# Minibinder variants against the ferric uptake regulation protein

A tyrosine on one of the target's helices offers a binder both an aromatic face and a hydroxyl group. It shares the site with a second tyrosine, two adjacent prolines and several charged side chains. The target is the ferric uptake regulation protein of Pseudomonadota, and the binder was an 88-residue helical miniprotein. All structures and binding outcomes here were computed, and none was measured.

Target sequence: MPKTNVITPFKKASHAHQQCSDAALSVAEDTCNSRGVRLTKLRRRVLELVWSSHEPVKAYDILDILRDEHSGSAPPTVYRALEFLQEEGMVHKIESLNAYVGCGAPDHNYASQFLICQSCGAVAEMNDTEIRNLIANKAAGMGFKIDKEIIEVKGICSQCSDKPG

Starting binder: GVSLEEILEYFDWLFRYIDEFQPEEFRRMLREVDRFLRRHLRRYYRDFEEIRREFERLVRRGASRDELRRFLRRRFRELLRRIRRDHQ

Here is the predicted structure of the unmutated complex.
Amino acid sequence: MPKTNVITPFKKASHAHQQCSDAALSVAEDTCNSRGVRLTKLRRRVLELVWSSHEPVKAYDILDILRDEHSGSAPPTVYRALEFLQEEGMVHKIESLNAYVGCGAPDHNYASQFLICQSCGAVAEMNDTEIRNLIANKAAGMGFKIDKEIIEVKGICSQCSDKPG
Amino acid sequence: GVSLEEILEYFDWLFRYIDEFQPEEFRRMLREVDRFLRRHLRRYYRDFEEIRREFERLVRRGASRDELRRFLRRRFRELLRRIRRDHQ
């Protein structure tokens, strides 16, 4: 069976989030430099906050943290930073949760598929071409032109399903 | 002081937010608007308090998501027009 294109697997709570955040920030800095866009101090901090959590992060949670650091922060500031990061492929919005996760592969052009654990809130990111092609082929057979594709699947992760009741 | 440009940017965010979010998120949004007005635009706080009270009445009456969204958009447009007029 071909390997699924898992980009960000489910992570344990004991996962070293600082190492993942540091790696993601380094990639983001290199990517922004190569694209000629600015990863401002605020944009960098927002990305760091998104990667620091094993759960999807809501914009208002980011705002609360930034206000403890910079008392003048307001919702437009955070939303503009998230829009930039999403546009540059550094974060994904999980539409059903109205929350954000870090993007494990910032340079791909394809919509990702997300598995969402309803027990612990963990999210895994996949970029499976077989799933994408199947949807595209079925849509084409119906004469449907796909504009936006959002694939979010809710369930229970292995960590939560292994726990006795 | 807050500039007219900053006010317009805040309201641009607010209108996008009203269009995108669920009714349960509207109360957090209203708390953020309360904070912004108290900090920067105190003279309009009474107008906002009336908007908030009317919103809560609509929620208690079972107003739909679309009714709540239309109400907020209309009232905040009215508030913004007054603010723009006063800043000229």

Each variant was made from and compared with the best design so far, called the parent sequence. Mutations always refer to the binder.

## 1. E25P/E32D

In binder helix 2, E25 hydrogen-bonded to target N98, while E32 lay against target Y60 and P75 and formed a salt bridge with R67. The pair of mutations was predicted to impair binding, and no reliable complex emerged. Proline removes a carboxylate and can distort a helix, and aspartate shortens an acid's reach, so either could have contributed.

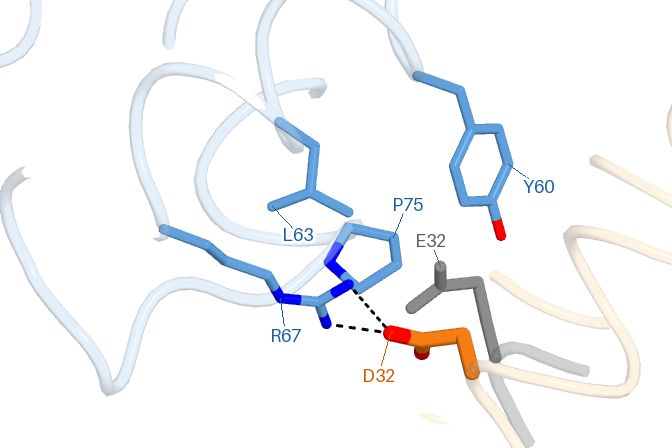
E32D beside target Y60, L63, R67 and P75, with the old side chain gray, the new one orange and target residues blue. Here and below, any dashes link polar atoms that lie close in one sampled model; the discussion ignores those that don't recur across predictions.

## 2. Y17F

Y17, in helix 1, rested against both target tyrosines, Y60 and Y79. Removing its hydroxyl brought a predicted loss. F17 touched only Y60, and the bond from binder E25 to target N98 disappeared, suggesting that the hydroxyl helped seat this part of the binder.

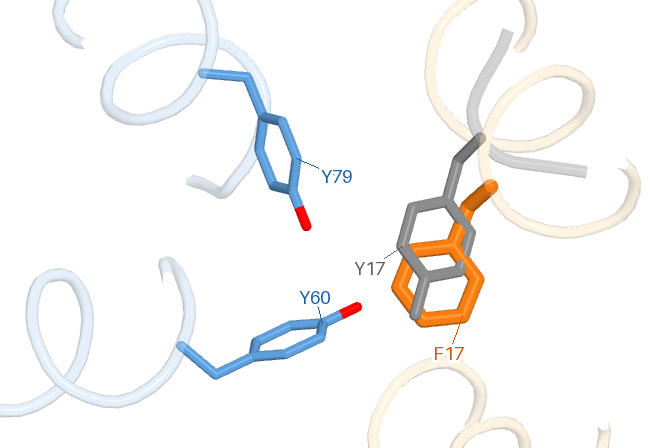
Y17F with target Y60 and Y79.

## 3. E25K

This mutation reversed the charge of the helix 2 glutamate bonded to target N98. The predicted loss was large, with no dependable binding pose. Lysine cannot accept a hydrogen bond through its charged tip, and nearby target K58 probably repelled it.

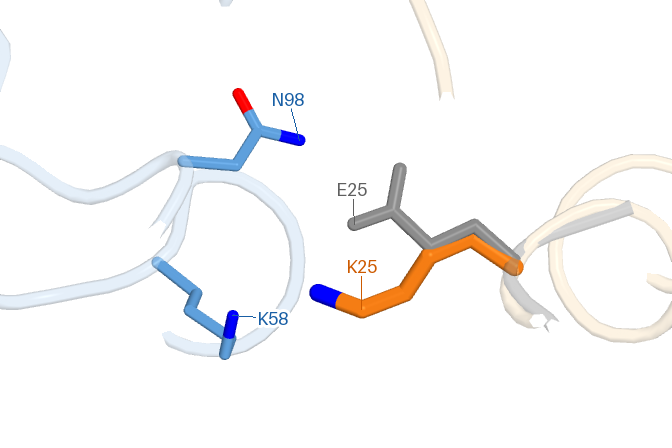
E25K, superimposed on the parent pose, with target K58 and N98.

## 4. R39L

R39, further along helix 2, hydrogen-bonded to the backbone of target S71. Leucine left predicted binding essentially unchanged. It made no consistent target contact, so the original bond apparently contributed little.

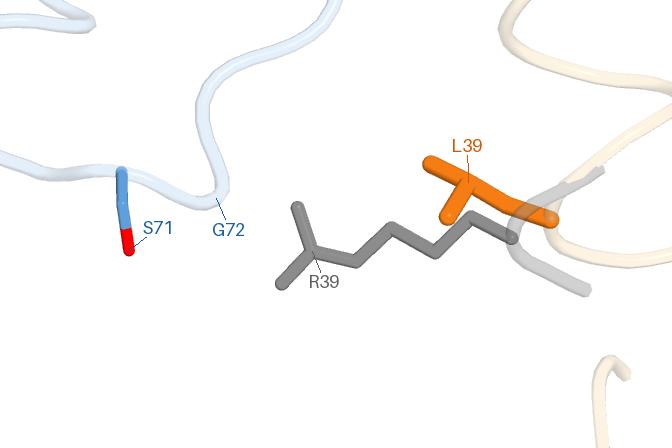
R39L near target S71 and G72.

## 5. Y10M/E25R

Y10 in helix 1 lay against target P76, and E25 bonded to target N98. Replacing both was predicted to impair binding severely, and the binder could not be placed with confidence. Arginine repeated the charge reversal of E25K, which may suffice as an explanation, so the effect of methionine remained unknown.

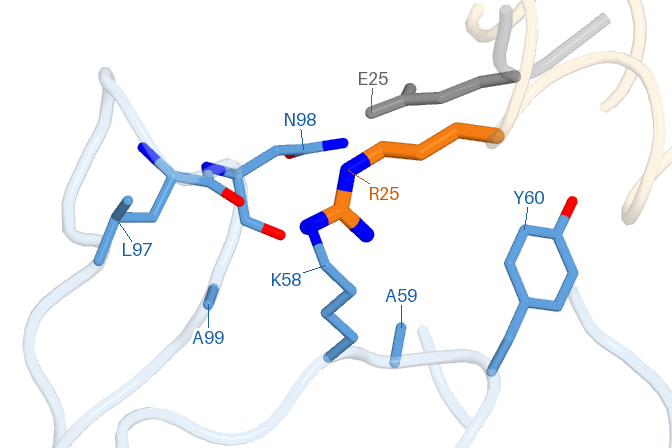
E25R, superimposed on the parent pose, near target K58, Y60 and N98.

## 6. R16H/R28N

R16 in helix 1 formed a salt bridge with target E83. R28 in helix 2 paired with target D64 and leaned on Y60, despite lying near the positive R67. A large predicted loss followed, without a reliable pose. Both replacements were shorter and largely uncharged, so two salt bridges were probably forfeited together.

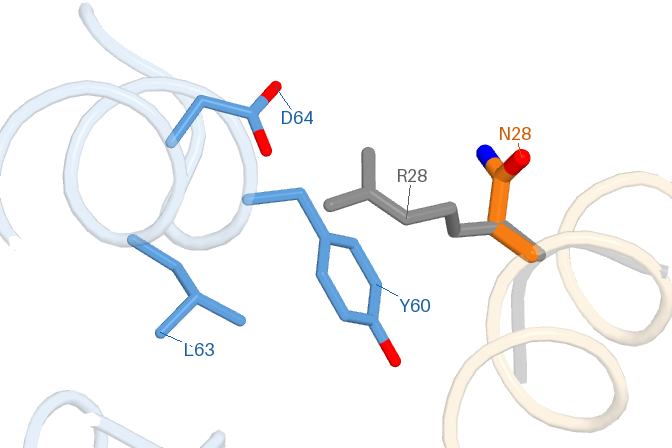
R28N, superimposed on the parent pose, with target Y60, L63 and D64.

## 7. E20T/H87F

E20 in helix 1 formed a salt bridge with target K93, whereas H87 in helix 4 had no regular target contact. The variant was predicted to improve binding and became the parent sequence. T20 gave up the salt bridge and made a backbone hydrogen bond to target N98, while F87 stayed off the interface. The smaller threonine may have let the backbone approach, although neither mutation was tested alone.

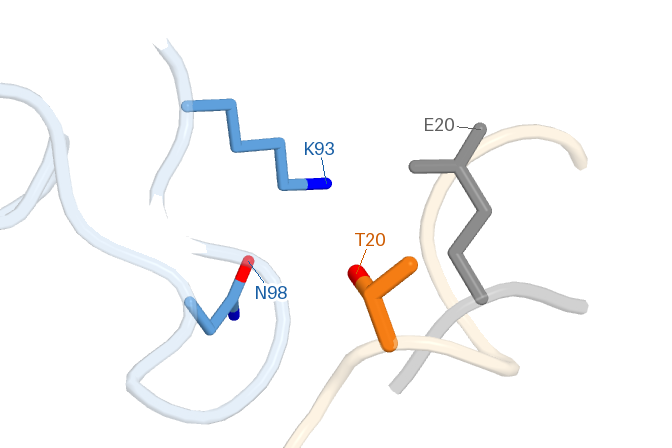
E20T with target K93 and N98.

## 8. E32H

E32, the helix 2 partner of target R67, also lay against P75. Histidine here was predicted to impair binding greatly and gave no trustworthy pose. A mostly neutral ring presumably could not replace an acid beside the target arginine, where binder R28 and R35 added further positive charge.

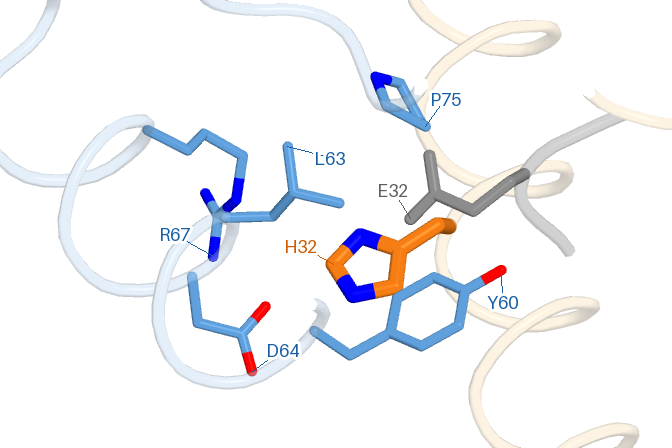
E32H among target Y60, L63, D64, R67 and P75.

## 9. F26L

F26 sat in helix 2 without a lasting target contact. Leucine produced a predicted gain and was carried forward. It made no steady contact either, so the interface did not explain the result, though altered packing within the binder might.

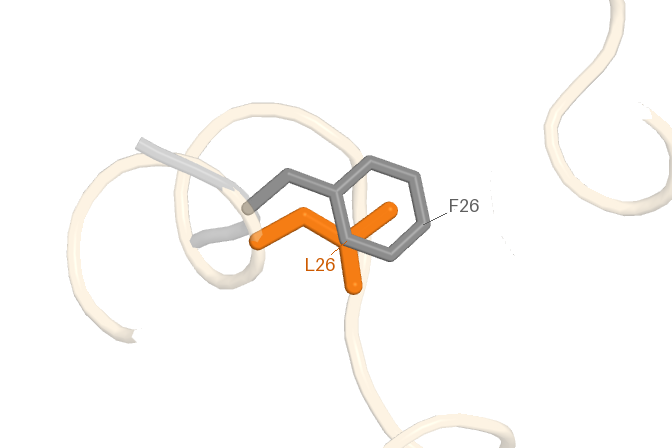
F26L, with no target residue close enough to draw.

## 10. M29I/R35Y

In helix 2, M29 grazed target Y60, and R35 lay against target R67 despite their like charges. The outcome was a large predicted loss. I29 still brushed Y60, Y35 still touched R67, and binder R28 was no longer close to R67. Less repulsion would ordinarily help, so these contacts did not account for the loss.

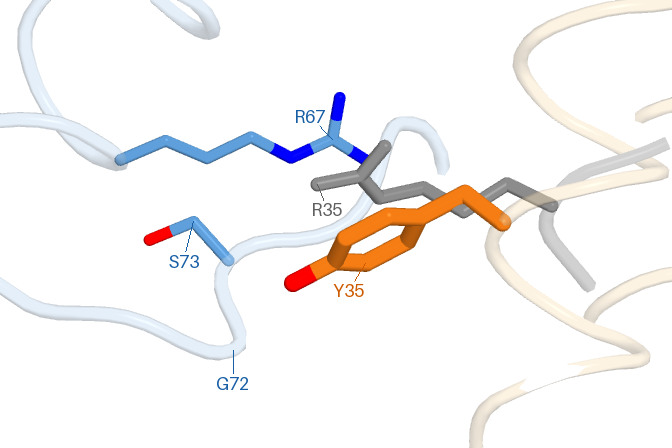
R35Y near target R67, G72 and S73.

## 11. V59A/L80Y

Neither V59 in helix 3 nor L80 in helix 4 regularly touched the target. Together the mutations were predicted to improve binding, and both entered the parent sequence. The new residues also stayed off the interface. Trading bulk between these helices may have adjusted the binder's fold, but the contacts offered no explanation.

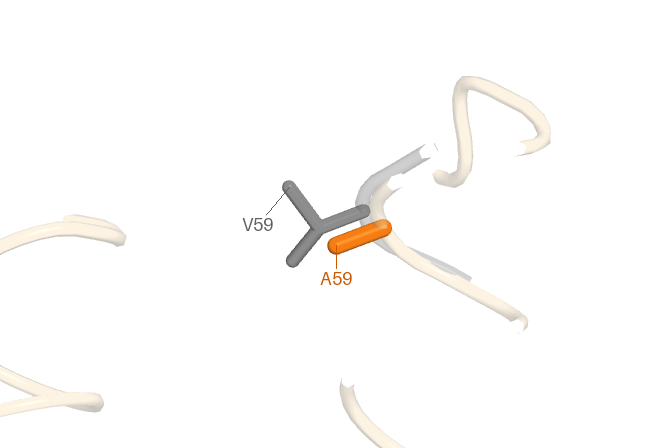
V59A, with no target residue within drawing range.

## 12. R16F/E32L

R16 in helix 1 paired with target E83, and E32 in helix 2 paired with target R67 and touched P75. These hydrophobic replacements gave a large predicted loss and no confident placement. Neither could form a salt bridge, which probably left both target charges poorly compensated.

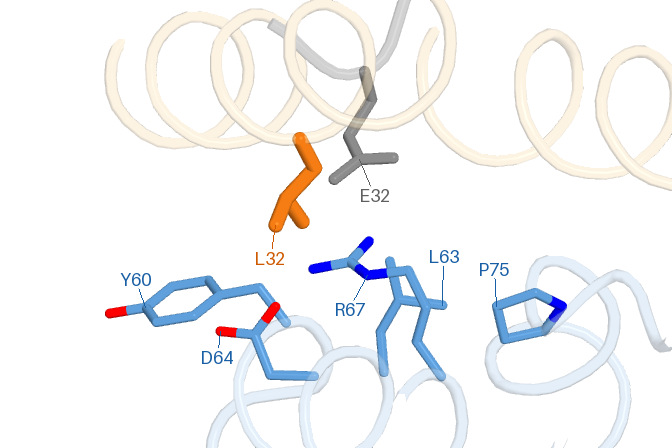
E32L among target Y60, L63, D64, R67 and P75.

## 13. R16Y

Here the helix 1 arginine paired with target E83 was changed alone. Tyrosine was predicted to impair binding severely, and no reliable complex was found. Its hydroxyl can donate a hydrogen bond but lacks a positive charge, suggesting that the ion pair itself mattered, as it may have in variants 6 and 12.

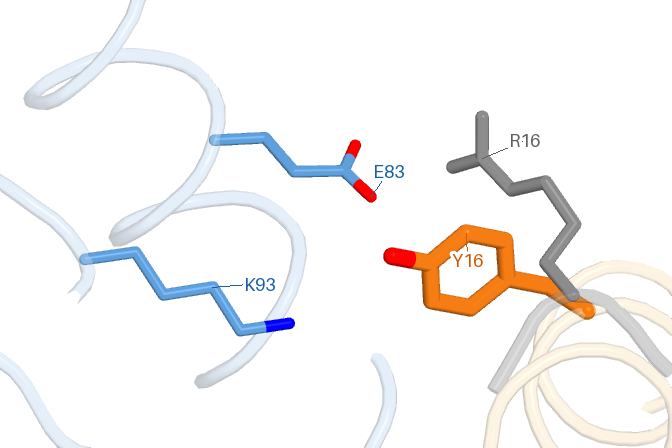
R16Y with target E83 and K93.

## 14. E9K/R39E

In the current parent sequence, E9 in helix 1 formed a salt bridge with target R80, and R39 in helix 2 only grazed target S71. Reversing both charges made little difference to predicted binding, and the parent sequence was retained. K9 lightly touched target P76 and R80, while E39 had no stable contact. Both positions appeared tolerant, although offsetting effects could not be excluded.

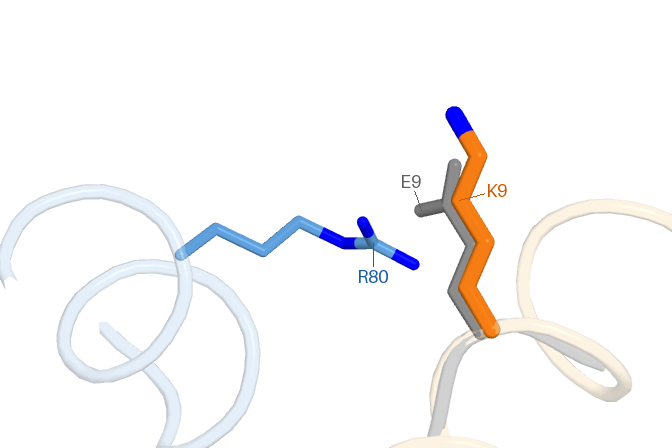
E9K beside target R80.

## 15. Y10R/R16A

Both mutations fell in helix 1, where Y10 covered target P76 and R16 paired with target E83. The predicted loss was large, and the pose was uncertain. Alanine removed the charge already implicated by R16Y, so any added cost of placing arginine against the proline could not be separated.

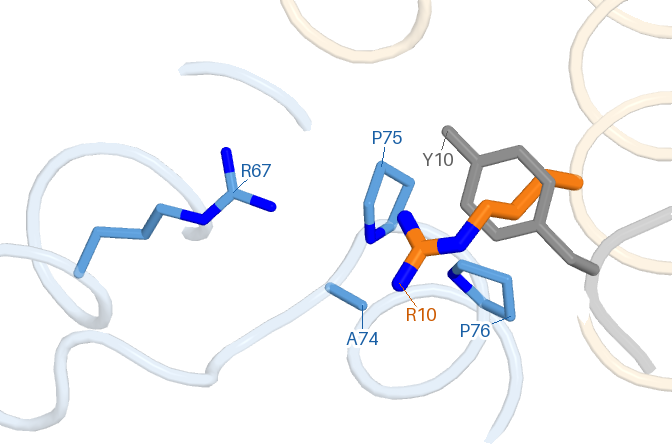
Y10R near target R67, A74, P75 and P76.

## 16. Y10F/E32D

Y10 in helix 1 contacted target P76, and E32 in helix 2 contacted target R67 and P75. These conservative mutations were predicted to impair binding. F10 stayed on P76, and D32 kept both contacts while adding a hydrogen bond to target Y60. Binder W13 also reached Y60, and binder R28 was no longer near R67. The loss was not evident from these contacts, though both aspartate variants were consistent with a preference for glutamate's longer reach.

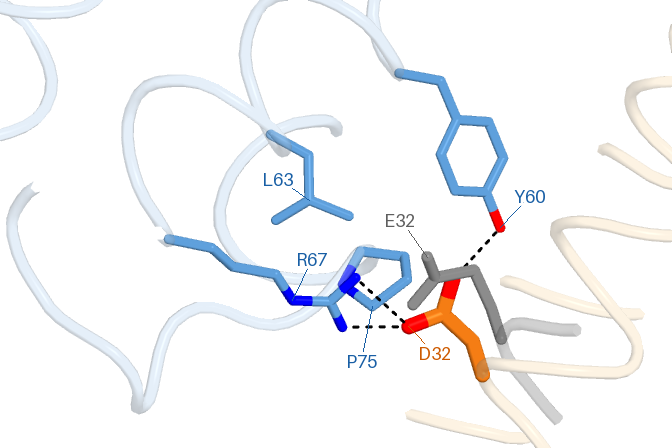
E32D with target Y60, L63, R67 and P75.

## 17. Y17R/E25R

Y17 in helix 1 now lay against target Y79 and E83 and hydrogen-bonded to E83. E25 in helix 2 bonded to target N98 and formed a salt bridge with K58. Two arginines brought a large predicted loss and no dependable pose. Repulsion between binder R25 and target K58 was a likely factor, possibly compounded by losing the aromatic ring at position 17.

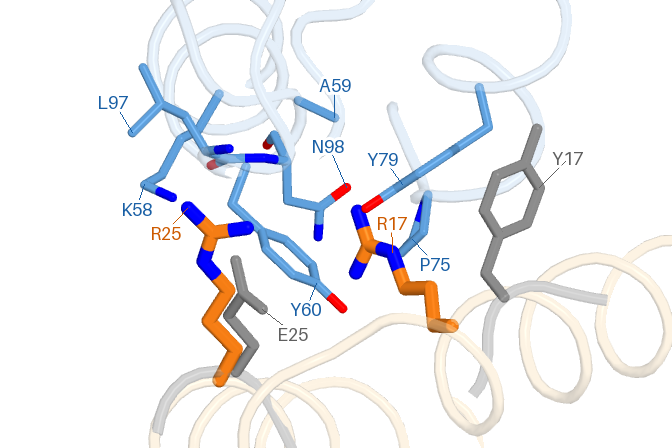
Y17R/E25R, superimposed on the parent pose, near target K58, Y60, Y79 and N98.

## 18. Y10D/R28V

Y10 in helix 1 rested on target P76, while R28 in helix 2 lay along target Y60 and paired with D64. The variant was predicted to impair binding greatly and could not be positioned reliably. Aspartate is a poor match for a nonpolar proline ring, and valine lacks arginine's reach and charge, so either could have been responsible.

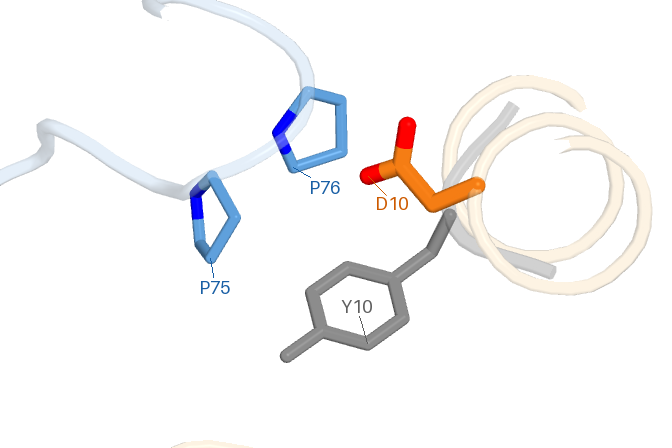
Y10D, superimposed on the parent pose, with target P75 and P76.

## What the predictions favor

The best design was variant 11, carrying E20T/F26L/V59A/L80Y/H87F. It showed a large predicted gain over the starting binder and a confidently modelled interface, although T20 was its only new residue in steady contact with the target.

Best sequence: GVSLEEILEYFDWLFRYIDTFQPEELRRMLREVDRFLRRHLRRYYRDFEEIRREFERLARRGASRDELRRFLRRRFRELYRRIRRDFQ

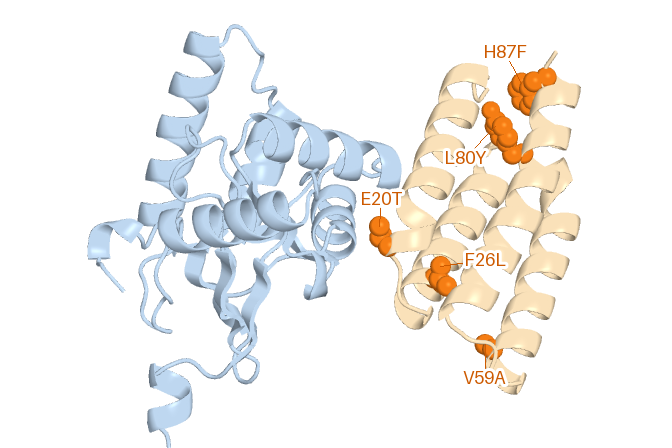
The final complex, with the target pale blue, the binder pale orange and side chains that differ from the start as orange spheres.

The predictions favor an aromatic patch flanked by matched charges. Binder Y10, W13, Y17 and F21 together covered target P75, P76, Y79 and Y60. Tyrosine was preferred to phenylalanine at position 17, where it hydrogen-bonded to target E83 in the best design. The evidence at position 10 came only from paired mutations, and W13 and F21 were never varied.

Single mutations supported arginine at binder position 16 for target E83, glutamate at 25 for K58 and N98, and glutamate at 32 for R67. Paired mutations also pointed to arginine at 28 for target D64 and Y60. Position 20 accommodated threonine, with a backbone bond to target N98, while position 39 and probably position 9 tolerated change.

The models argue against a positive charge at position 25, against neutral residues at 16 or 32, and, less firmly, against shortening the side chains at 28 and 32. They also suggest that positions away from the interface are worth varying once these contacts are in place.